Designing an antibody Fv against a RelE/StbE family toxin

The surface this binder covers is largely helical, with an edge of β-strand alongside, and mixes aromatic and aliphatic side chains with many charged ones. It belongs to a type II toxin-antitoxin mRNA interferase of the RelE/StbE family, from Nitrososphaerota. All structures and outcomes here are computed, and none rests on a binding measurement.

Target sequence: MEKYRIQVARRFEKDFRTLDWEMKRRADSIIRRLEAEPFIGKPLRGELKGKRSLRIGNYRIIYVIDEKNRIITLLTIRPRRTAYR

Starting Fv: VH: DVQLQESGPSLVKPSQTLSLTCSVTGDSLSSEGWSWIRKFPGNRLEYMGYVLVIGITLYNPSLKSRISITRDTSKNQYYLDLNSVTTEDTATYYCANIEQNYWGQGTLVTVSA VL: DIVLTQSPATLSVTPGNSVSLSCRASQSRKAPFHWYQQKSHESPRLLIKYTSQSMSGIPSRFSGSGSGTDFTLSINSVETEDFGMYFCQQLGKNPPTFGGGTKLEIK

Structure prediction before any mutation:
Amino acid sequence: MEKYRIQVARRFEKDFRTLDWEMKRRADSIIRRLEAEPFIGKPLRGELKGKRSLRIGNYRIIYVIDEKNRIITLLTIRPRRTAYR
Amino acid sequence: DVQLQESGPSLVKPSQTLSLTCSVTGDSLSSEGWSWIRKFPGNRLEYMGYVLVIGITLYNPSLKSRISITRDTSKNQYYLDLNSVTTEDTATYYCANIEQNYWGQGTLVTVSA
Amino acid sequence: DIVLTQSPATLSVTPGNSVSLSCRASQSRKAPFHWYQQKSHESPRLLIKYTSQSMSGIPSRFSGSGSGTDFTLSINSVETEDFGMYFCQQLGKNPPTFGGGTKLEIK
């Protein structure tokens, strides 16, 4: 089964670069899992319907899946309290 | 098994760009990031940078204006470019996958007029 | 920047004896702390990650401990293959830093 390709939104890269090195490495490890397991994140509702959330410690990654093209787009990584915005 | 090998020039003149290649062979662990680390004369180690699977690179801030780390997944190669070198950049350069404990043999690069 | 001070700079030991290598951080951080070994003419290798977690294939005679600013690598019953350089490293703060190393040599 061919893995999904990861795309990174500009906002995600900006957020990611503010993390300390340990959190960056943990996030990278979890992002690699998404290539094979795109649906492990929790589906979101309301304004964020169609997006998914994946927890990493006190942060979460918000992402979307394009199943047709097998692409995952990472939208943002934020503290849990603010990531749904 | 996985093997890493650094290659590139052993002598570079001041102000030039130091360019190294890390070639990976064998069973590559596909989802790990790759690091560049150097050892100066006198046994001081410096972590230079790390490239993620998603193409984001993390650099030591002391090198940020001079360093570029890139990869070519079709060739299974990782690259280090260090611009505007001085004699203080003389060191043995290693590529590594630290979490799997895969290291190249290291390549000594001397920066000298 | 966090400065890591390793002591002693050189530690001479007779094989069979046990030793402890010290690493002190200039500030207390809740960042990952690792130990590396580099033997002569070899590449470094990661021995201990996260203060006390041994990497796969590392002999059980190596152990790590510590907290706050003081970290220790212990080698029980040193073997001749253990001689070489040992480095500590902290992660999680940018830039990551290494200690200056301790040379473990035969007495």
């Amino acid at each position: 089964m061919e893995k999904y390709r990861i795309q990174v939104a500009r906002r995600f890269e900006k957020d990611f670069r503010t993390l300390d090195w340990e959190m960056k490495r943990r996030a990278d490890s979890i992002i690699r899992r998404l290539e094979a397991e795109p649906f492990i994140g929790k589906p979101l509702r309301g304004e964020l319907k169609g997006k998914r959330s994946l927890r990493i410690g006190n942060y979460r990654i918000i992402y979307v899946i394009d199943e047709k093209n097998r692409i995952i787009t990472l939208l943002t990584i934020r503290p849990r309290r603010t990531a749904y915005r | 098994d996985v093997q890493l090998q650094e290659s590139g020039p052993s002598l570079v003149k001041p102000s030039q760009t130091l360019s190294l290649t890390c070639s990976v062979t064998g069973d590559s662990l596909s989802s790990e990031g790759w690091s560049w680390i150097r050892k100066f004369p006198g046994n001081r180690l410096e972590y230079m940078g790390y490239v993620l699977v998603i193409g984001i690179t993390l650099y030591n801030p002391s090198l940020k204006s001079r360093i570029s780390i890139t990869r070519d997944t079709s060739k299974n190669q990782y690259y280090l470019d260090l611009n505007s070198v001085t004699t203080e950049d003389t060191a043995t350069y290693y590529c590594a996958n630290i979490e799997q404990n895969y290291w190249g043999q290291g390549t000594l690069v001397t920066v000298s007029a | 920047d966090i400065v890591l001070t390793q002591s002693p700079a050189t530690l001479s030991v007779t094989p069979g004896n046990s030793v402890s290598l010290s690493c002190r951080a200039s500030q207390s951080r809740k960042a990952p702390f690792h130990w590396y070994q580099q033997k002569s003419h070899e590449s470094p290798r990661l021995l201990i990650k996260y203060t006390s977690q041994s990497m796969s294939g590392i002999p059980s005679r190596f152990s790590g401990s510590g907290s706050g600013t003081d970290f220790t690598l212990s080698i029980n019953s040193v073997e001749t293959e253990d001689f070489g350089m040992y480095f500590c490293q902290q992660l999680g703060k940018n830039p990551p830093t290494f200690g200056g190393g301790t040379k473990l040599e035969i007495k």

Binder residues carry H: or L: for the heavy or light chain and are numbered sequentially along each, while target residues have no prefix. At the start, CDR-H2 does most of the work. H:Ile54 lies against Ile6, Val8 and Ile31, H:Ile56 covers Glu13 and Phe16, and H:Tyr50 hydrogen-bonds to Asp28 and Arg32. H:Tyr47, H:Leu58 and L:Pro96 gather around Trp21. Each trial is compared with the template, the best design so far, which changes only when a variant ranks better.

The first trial, H:p.Gly33Tyr + H:p.Ile54Lys + H:p.Thr57Arg, ranks worse. Previously H:Gly33 grazed Arg32, H:Ile54 occupied the hydrophobic patch, and H:Thr57 made a backbone hydrogen bond to Arg17. The variant cannot be placed reliably, so its contacts are unknown. Adding positive charge beside a greasy patch and an arginine is plausibly costly, but no substitution can be singled out.

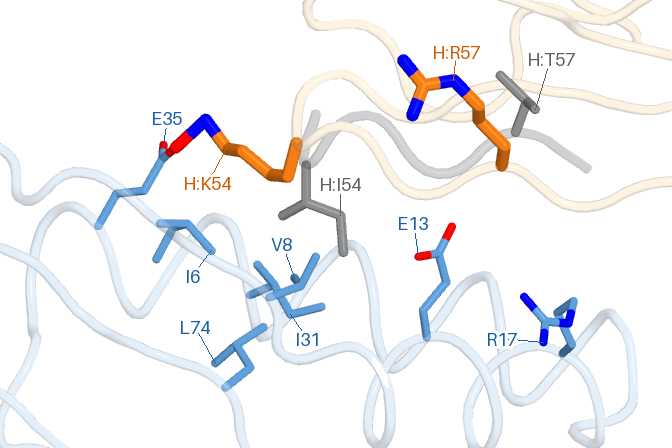
H:p.Ile54Lys and H:p.Thr57Arg near Ile6, Val8, Arg17 and Ile31, with old side chains gray, new ones orange and target residues blue. Each close-up shows one of several predicted models, with close polar atoms joined by dashes; the discussion ignores those that don't recur across predictions.

With H:p.Ser30Arg, the ranking is unchanged. The CDR-H1 serine had no stable contact, and the arginine only brushes Glu35, while H:Val53 gains a backbone hydrogen bond to Asp28. The charges are complementary, but apparently too loosely paired to matter.

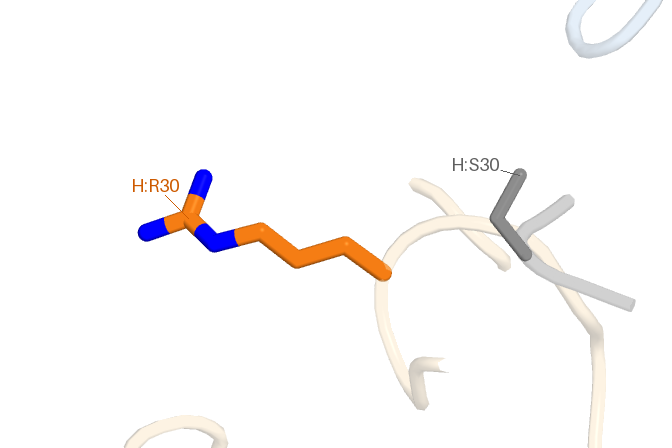
H:p.Ser30Arg, with the old binder laid onto the new pose and no target residue near enough to draw.

H:p.Ser31Ile + H:p.Glu32Val + L:p.Gly92Ser also ranks level with the template. H:Ile31 skims Arg32 as the serine did, whereas H:Val32 rests against it more fully than the glutamate. L:Ser92 stays at the fringe of Asp20 and Trp21. The pose shifts and L:Leu91 reaches Trp21, but the added nonpolar contact brings no net benefit.

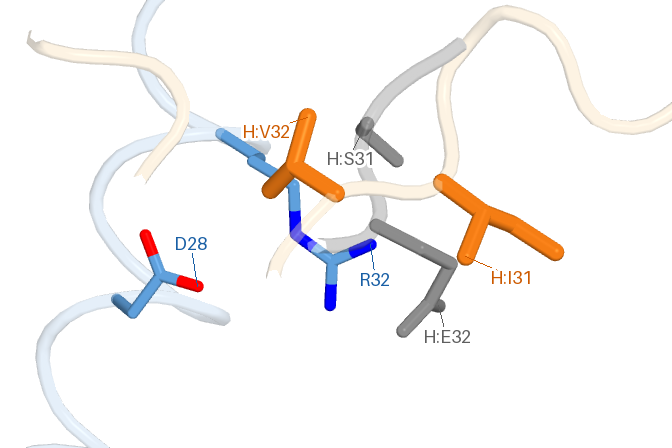
H:p.Glu32Val and H:p.Ser31Ile beside Asp28 and Arg32.

H:p.Glu32Arg + H:p.Leu58Phe + L:p.Gly92Leu ranks neither better nor worse. H:Arg32 loses the glutamate's faint contact with the target's Arg32, H:Phe58 meets Trp21 and Lys24 just as leucine did, and L:Leu92 only grazes Asp20. In a shifted pose, H:Val53 gains contact with Asp28 while H:Ile56 leaves Phe16, so gains and losses may cancel.

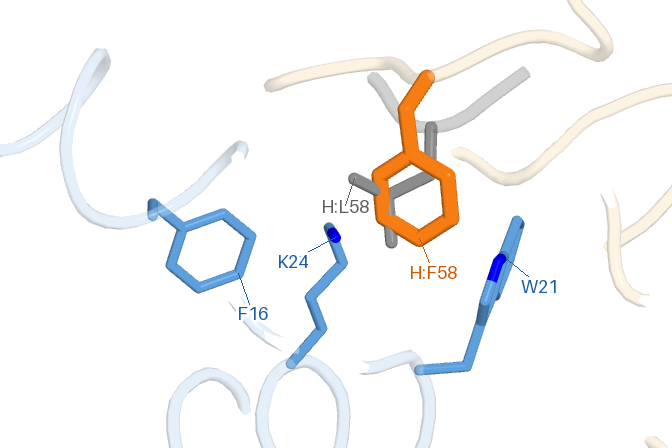
H:p.Leu58Phe with Phe16, Trp21 and Lys24.

Next, L:p.Pro32Leu leaves the ranking where it is. Leucine turns a glancing CDR-L1 contact with Glu22 into real packing, but a hydrocarbon side chain offers nothing to the carboxylate, which may be why it gains so little.

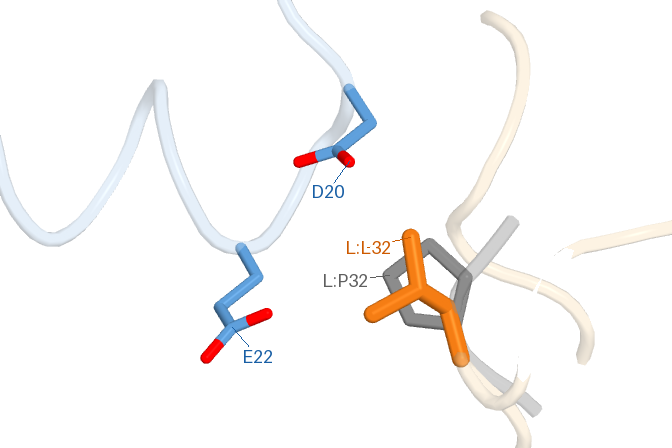
L:p.Pro32Leu near Asp20 and Glu22, with the old binder laid onto the new pose.

H:p.Val53Tyr ranks better and becomes the template. Valine simply leaned on Arg32. Tyrosine keeps that contact, extends to pack against and hydrogen-bond with Glu35, and makes a backbone hydrogen bond to Asp28. A ring with a polar tip seems well suited to this charged stretch of helix. Elsewhere, L:Leu91 meets Trp21 and the L:Lys93 backbone bonds to Lys24.

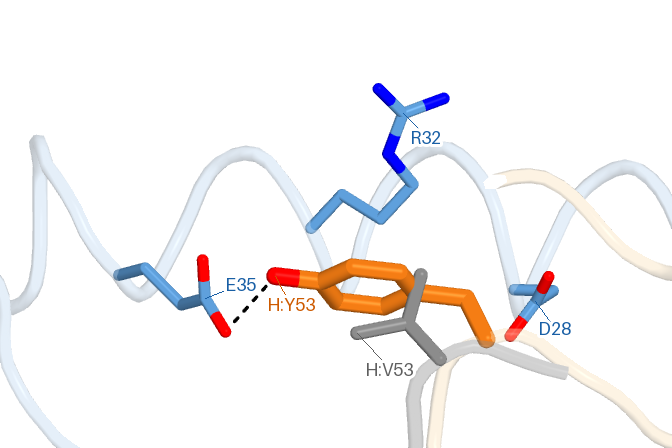
H:p.Val53Tyr against Asp28, Arg32 and Glu35.

For H:p.Ile54Thr + H:p.Glu99Asp + L:p.Pro96Leu, the ranking holds steady. H:Thr54 keeps Val8 and Ile31 but loses a backbone bond to Asp28. In CDR-H3, H:Asp99 preserves the glutamate's salt bridge to Arg25, and L:Leu96 takes over from proline against Trp21. H:Ile98 gains contact with that tryptophan while H:Tyr47 loses it, and the backbone bonds from L:Gly92 to Trp21 and L:Lys93 to Lys24 disappear.

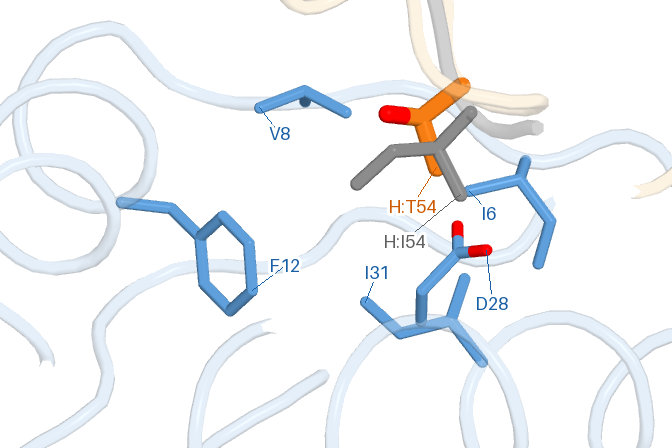
H:p.Ile54Thr among Ile6, Val8, Phe12, Asp28 and Ile31.

H:p.Leu29Phe + H:p.Leu52Ser + H:p.Glu99Asp ranks better, and all three are carried forward. H:Phe29 just reaches Arg32, where leucine had no lasting contact. H:Ser52 keeps Phe16 but gives up Asp28, against which H:Tyr53 now packs. H:Asp99 retains the Arg25 salt bridge, although it sits near the like charge of Glu22. H:Glu32 gains Arg25 and H:Ile56 gains Arg17, while H:Leu58 leaves Lys24 and the same light-chain backbone bonds are lost. A smaller H:52 may let the loop settle, but the credit cannot be divided.

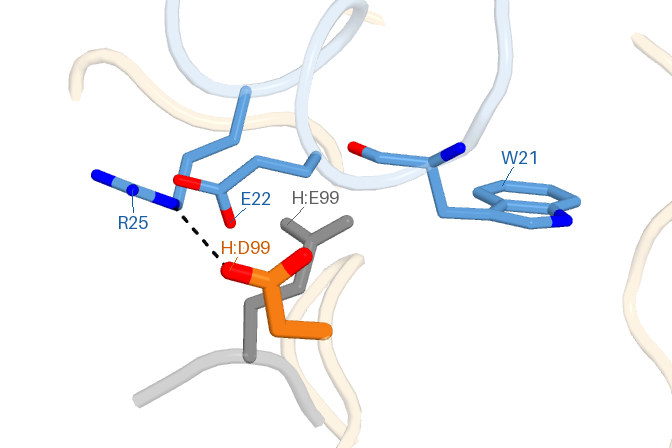
H:p.Glu99Asp near Trp21, Glu22 and Arg25, with the old binder laid onto the new pose.

The trial of H:p.Ser31Arg + H:p.Gly33Tyr + H:p.Leu58Met ranks worse. H:Arg31 has less contact with Arg32 than serine had, H:Tyr33 replaces the glycine's backbone bond to Asp28 with packing, and H:Met58 trades Arg17 and Trp21 for Lys24. L:Tyr50 gains a hydrogen bond to Glu22, but H:Tyr50 loses its bond to Asp28 and H:Glu32 leaves Arg25. Both variants with tyrosine at H:33 fare poorly, which suggests crowding without proving it.

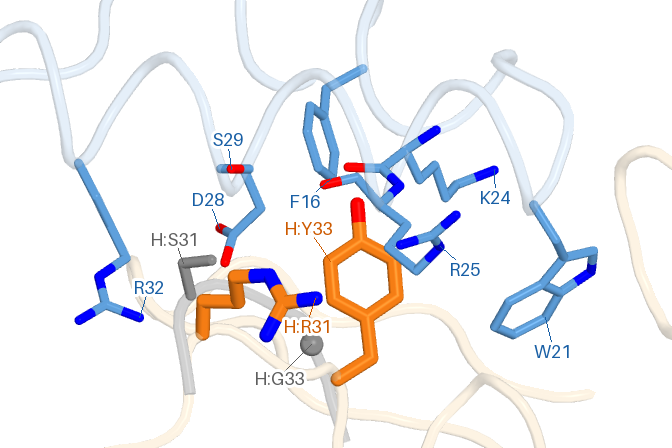
H:p.Gly33Tyr and H:p.Ser31Arg facing Arg25, Asp28, Ser29 and Arg32.

On its own, H:p.Thr57Pro ranks worse. The backbone hydrogen bond to Arg17 dwindles to a slight touch. H:Ile54 displaces H:Ile56 at Phe12 and H:Leu58 regains Lys24, while H:Tyr50 loses its bond to Asp28 and H:Asp99 its packing against Arg25. Proline restricts the backbone, and in this template that seems to unsettle the loop.

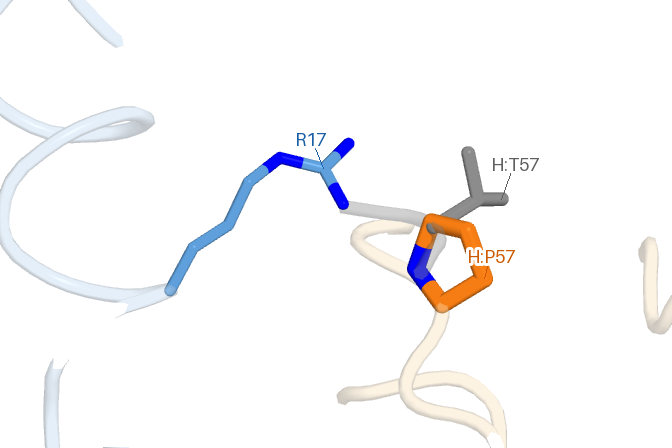
H:p.Thr57Pro next to Arg17.

L:p.Leu91Ile makes no real difference to the ranking. Both isomers lie against Trp21, so this CDR-L3 position appears indifferent to where the side chain branches.

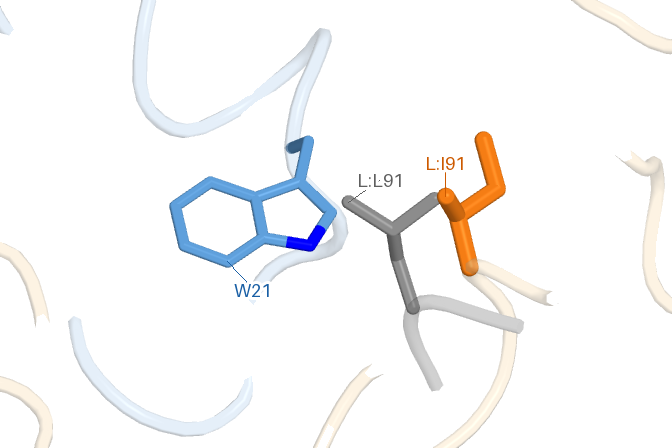
L:p.Leu91Ile beside Trp21.

Tried alone, H:p.Ile54Thr ranks better and joins the template. Threonine covers Val8 and Ile31 as isoleucine did, L:Tyr50 gains a hydrogen bond to Glu22, and H:Glu32 stops packing against Arg25. The local contacts do not explain the gain, though they suggest that a small branched residue suffices here.

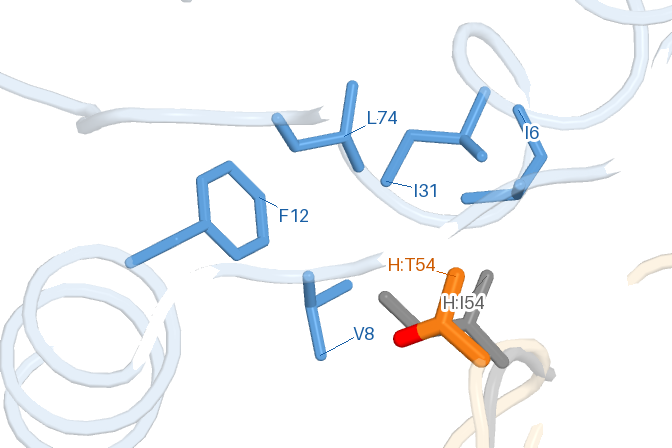
H:p.Ile54Thr near Ile6, Val8, Phe12, Ile31 and Leu74.

H:p.Thr54Ile + H:p.Ile98Tyr + L:p.Tyr50Phe ranks worse. The restored isoleucine touches Ile31 but misses Val8. H:Tyr98 keeps Trp21 and Arg25 and bonds to the backbone of Trp21 and Glu22, but loses Lys24. Lacking a hydroxyl, L:Phe50 cannot hydrogen-bond to Glu22, and H:Tyr50 also leaves Phe16. Undoing the previous gain probably contributes, so H:Tyr98 cannot be judged separately.

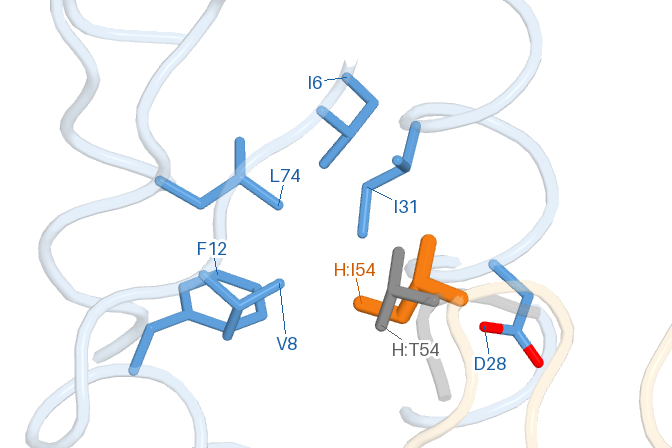
H:p.Thr54Ile near Ile6, Val8, Phe12, Asp28 and Ile31.

H:p.Ser31Arg + H:p.Thr57Pro + L:p.Pro96Leu ranks better, giving a new template. H:Arg31 turns a faint contact with Arg32 into a close approach of like charges, ordinarily a liability. H:Pro57 this time keeps the backbone bond to Arg17, and L:Leu96 stays against Trp21. H:Asp99 gains a hydrogen bond to Trp21, while H:Tyr47 leaves Trp21, H:Tyr50 leaves Phe16 and H:Ile98 leaves Arg25. These contacts give no clear reason for the gain, and each substitution has already appeared in a level or worse variant, so context seems to matter.

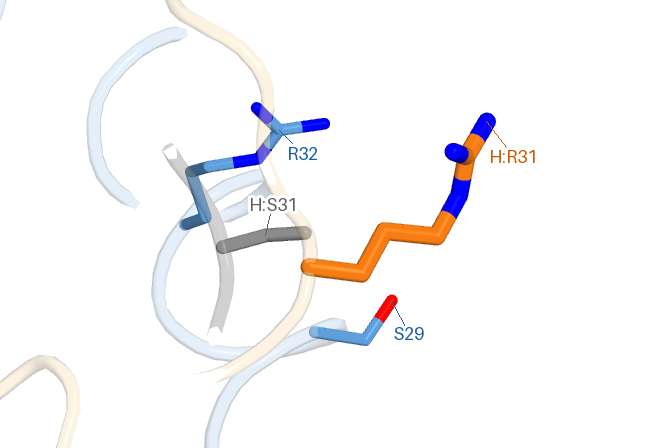
H:p.Ser31Arg beside Ser29 and Arg32.

With H:p.Phe29Arg + H:p.Tyr50Asn + H:p.Ile56Ala, the design ranks far worse. In the template, the H:Phe29 backbone bonds to Arg32, H:Tyr50 spans Trp21 and Asp28, and H:Ile56 covers Phe12, Glu13, Phe16 and Arg17. No trustworthy arrangement emerges for the variant. Shrinking two central side chains probably removes too much packing, though the new arginine may share the blame.

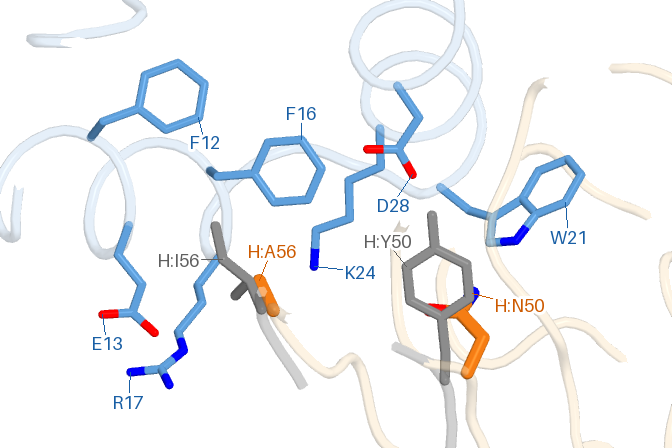
H:p.Ile56Ala and H:p.Tyr50Asn with Phe12, Glu13, Phe16, Arg17, Trp21 and Asp28.

H:p.Ser28Leu + H:p.Glu32Asp + H:p.Asp99Arg likewise ranks far worse. H:Leu28 loses the serine's backbone bond to Arg32, as does the neighboring H:Phe29. The shorter H:Asp32 touches Arg25 without the glutamate's salt bridge. H:Arg99 exchanges its own bridge to Arg25 for a like-charge encounter and loses the bond to Trp21, which H:Ile98 also leaves. New contacts from H:Leu58 to Arg17 and L:Tyr50 to Glu22 do not compensate. Stripping Arg25 of its acidic partners is the likeliest cause.

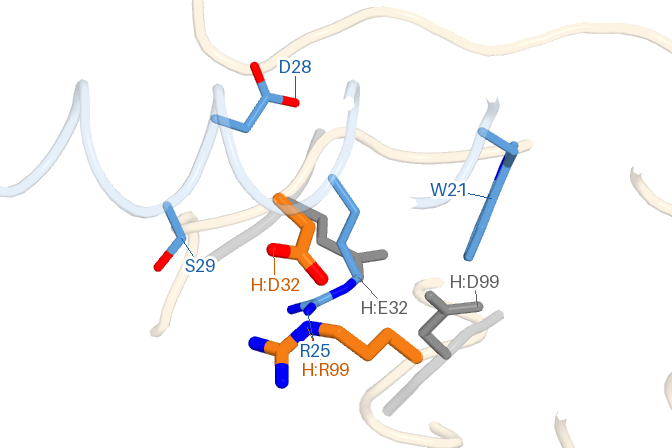
H:p.Glu32Asp and H:p.Asp99Arg around Trp21, Arg25 and Asp28.

H:p.Gly33Ala + H:p.Trp34Leu + H:p.Gln100Phe ranks better and is kept. H:Ala33 grazes Asp28 as glycine did, H:34 stays off the target, and H:Phe100 lightly reaches Trp21, where glutamine had no stable contact. The larger changes are indirect. H:Arg31 forms a salt bridge with Glu35, the H:Ile98 backbone bonds to Trp21, and H:Tyr50 moves from Trp21 and Asp28 to Lys24, while H:Phe29 loses its bond to Arg32. The substitutions may act together by repositioning the loops.

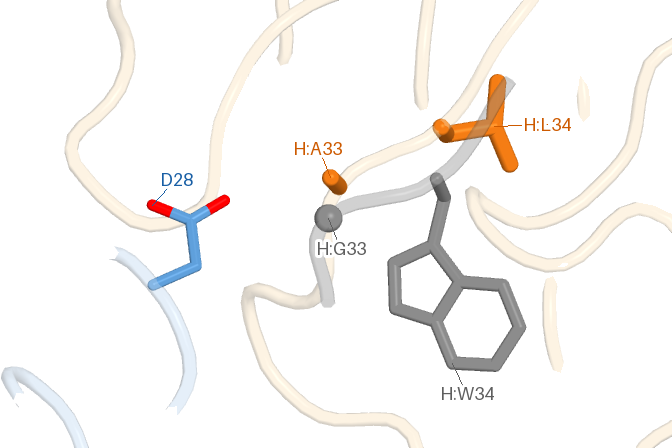
H:p.Gly33Ala and H:p.Trp34Leu with Asp28.

This last template is the best design of the run. It ranks far better than the start, and its interface is predicted with confidence.

Final Fv: VH: DVQLQESGPSLVKPSQTLSLTCSVTGDSFSREALSWIRKFPGNRLEYMGYVSYTGIPLYNPSLKSRISITRDTSKNQYYLDLNSVTTEDTATYYCANIDFNYWGQGTLVTVSA VL: DIVLTQSPATLSVTPGNSVSLSCRASQSRKAPFHWYQQKSHESPRLLIKYTSQSMSGIPSRFSGSGSGTDFTLSINSVETEDFGMYFCQQLGKNPLTFGGGTKLEIK

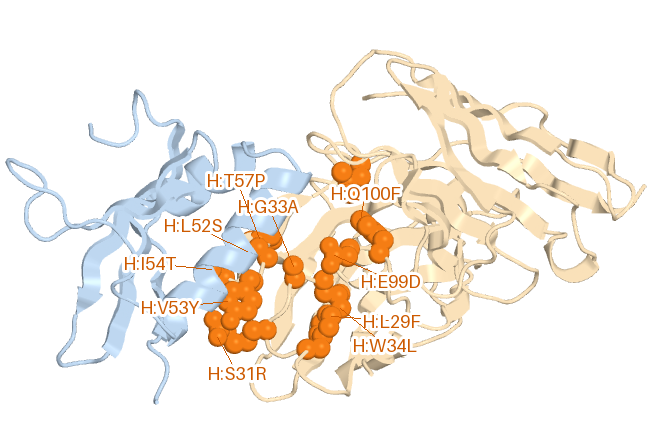
The final complex, with the target pale blue, the binder pale orange and side chains that differ from the start as orange spheres.

The predictions favor a binder that lays CDR-H2 across the helices. The clearest preferences, each isolated by a single substitution, are tyrosine at H:53, against Asp28, Ile31, Arg32 and Glu35, and threonine over isoleucine at H:54, against Val8 and Ile31. The best design also keeps a substantial hydrophobic side chain at H:56 for Phe12 and Phe16, tyrosine at H:50, and a backbone bond from H:57 to Arg17, where the effect of proline depends on context. Trp21 is surrounded by nonpolar residues at H:98, L:32, L:91 and L:96, with leucine or isoleucine serving equally at L:91.

Around that core, the predictions favor matched charges and hydrogen bonds: an acid at H:99 for Arg25, glutamate at H:32 for Arg25 or Arg32, arginine at H:31 when it can reach Glu35, and the L:Tyr50 hydroxyl for Glu22. They argue against a positive charge at H:54 or H:99, a bulky ring at H:33, and shrinking H:50 and H:56 together, although each of these warnings comes from combined substitutions.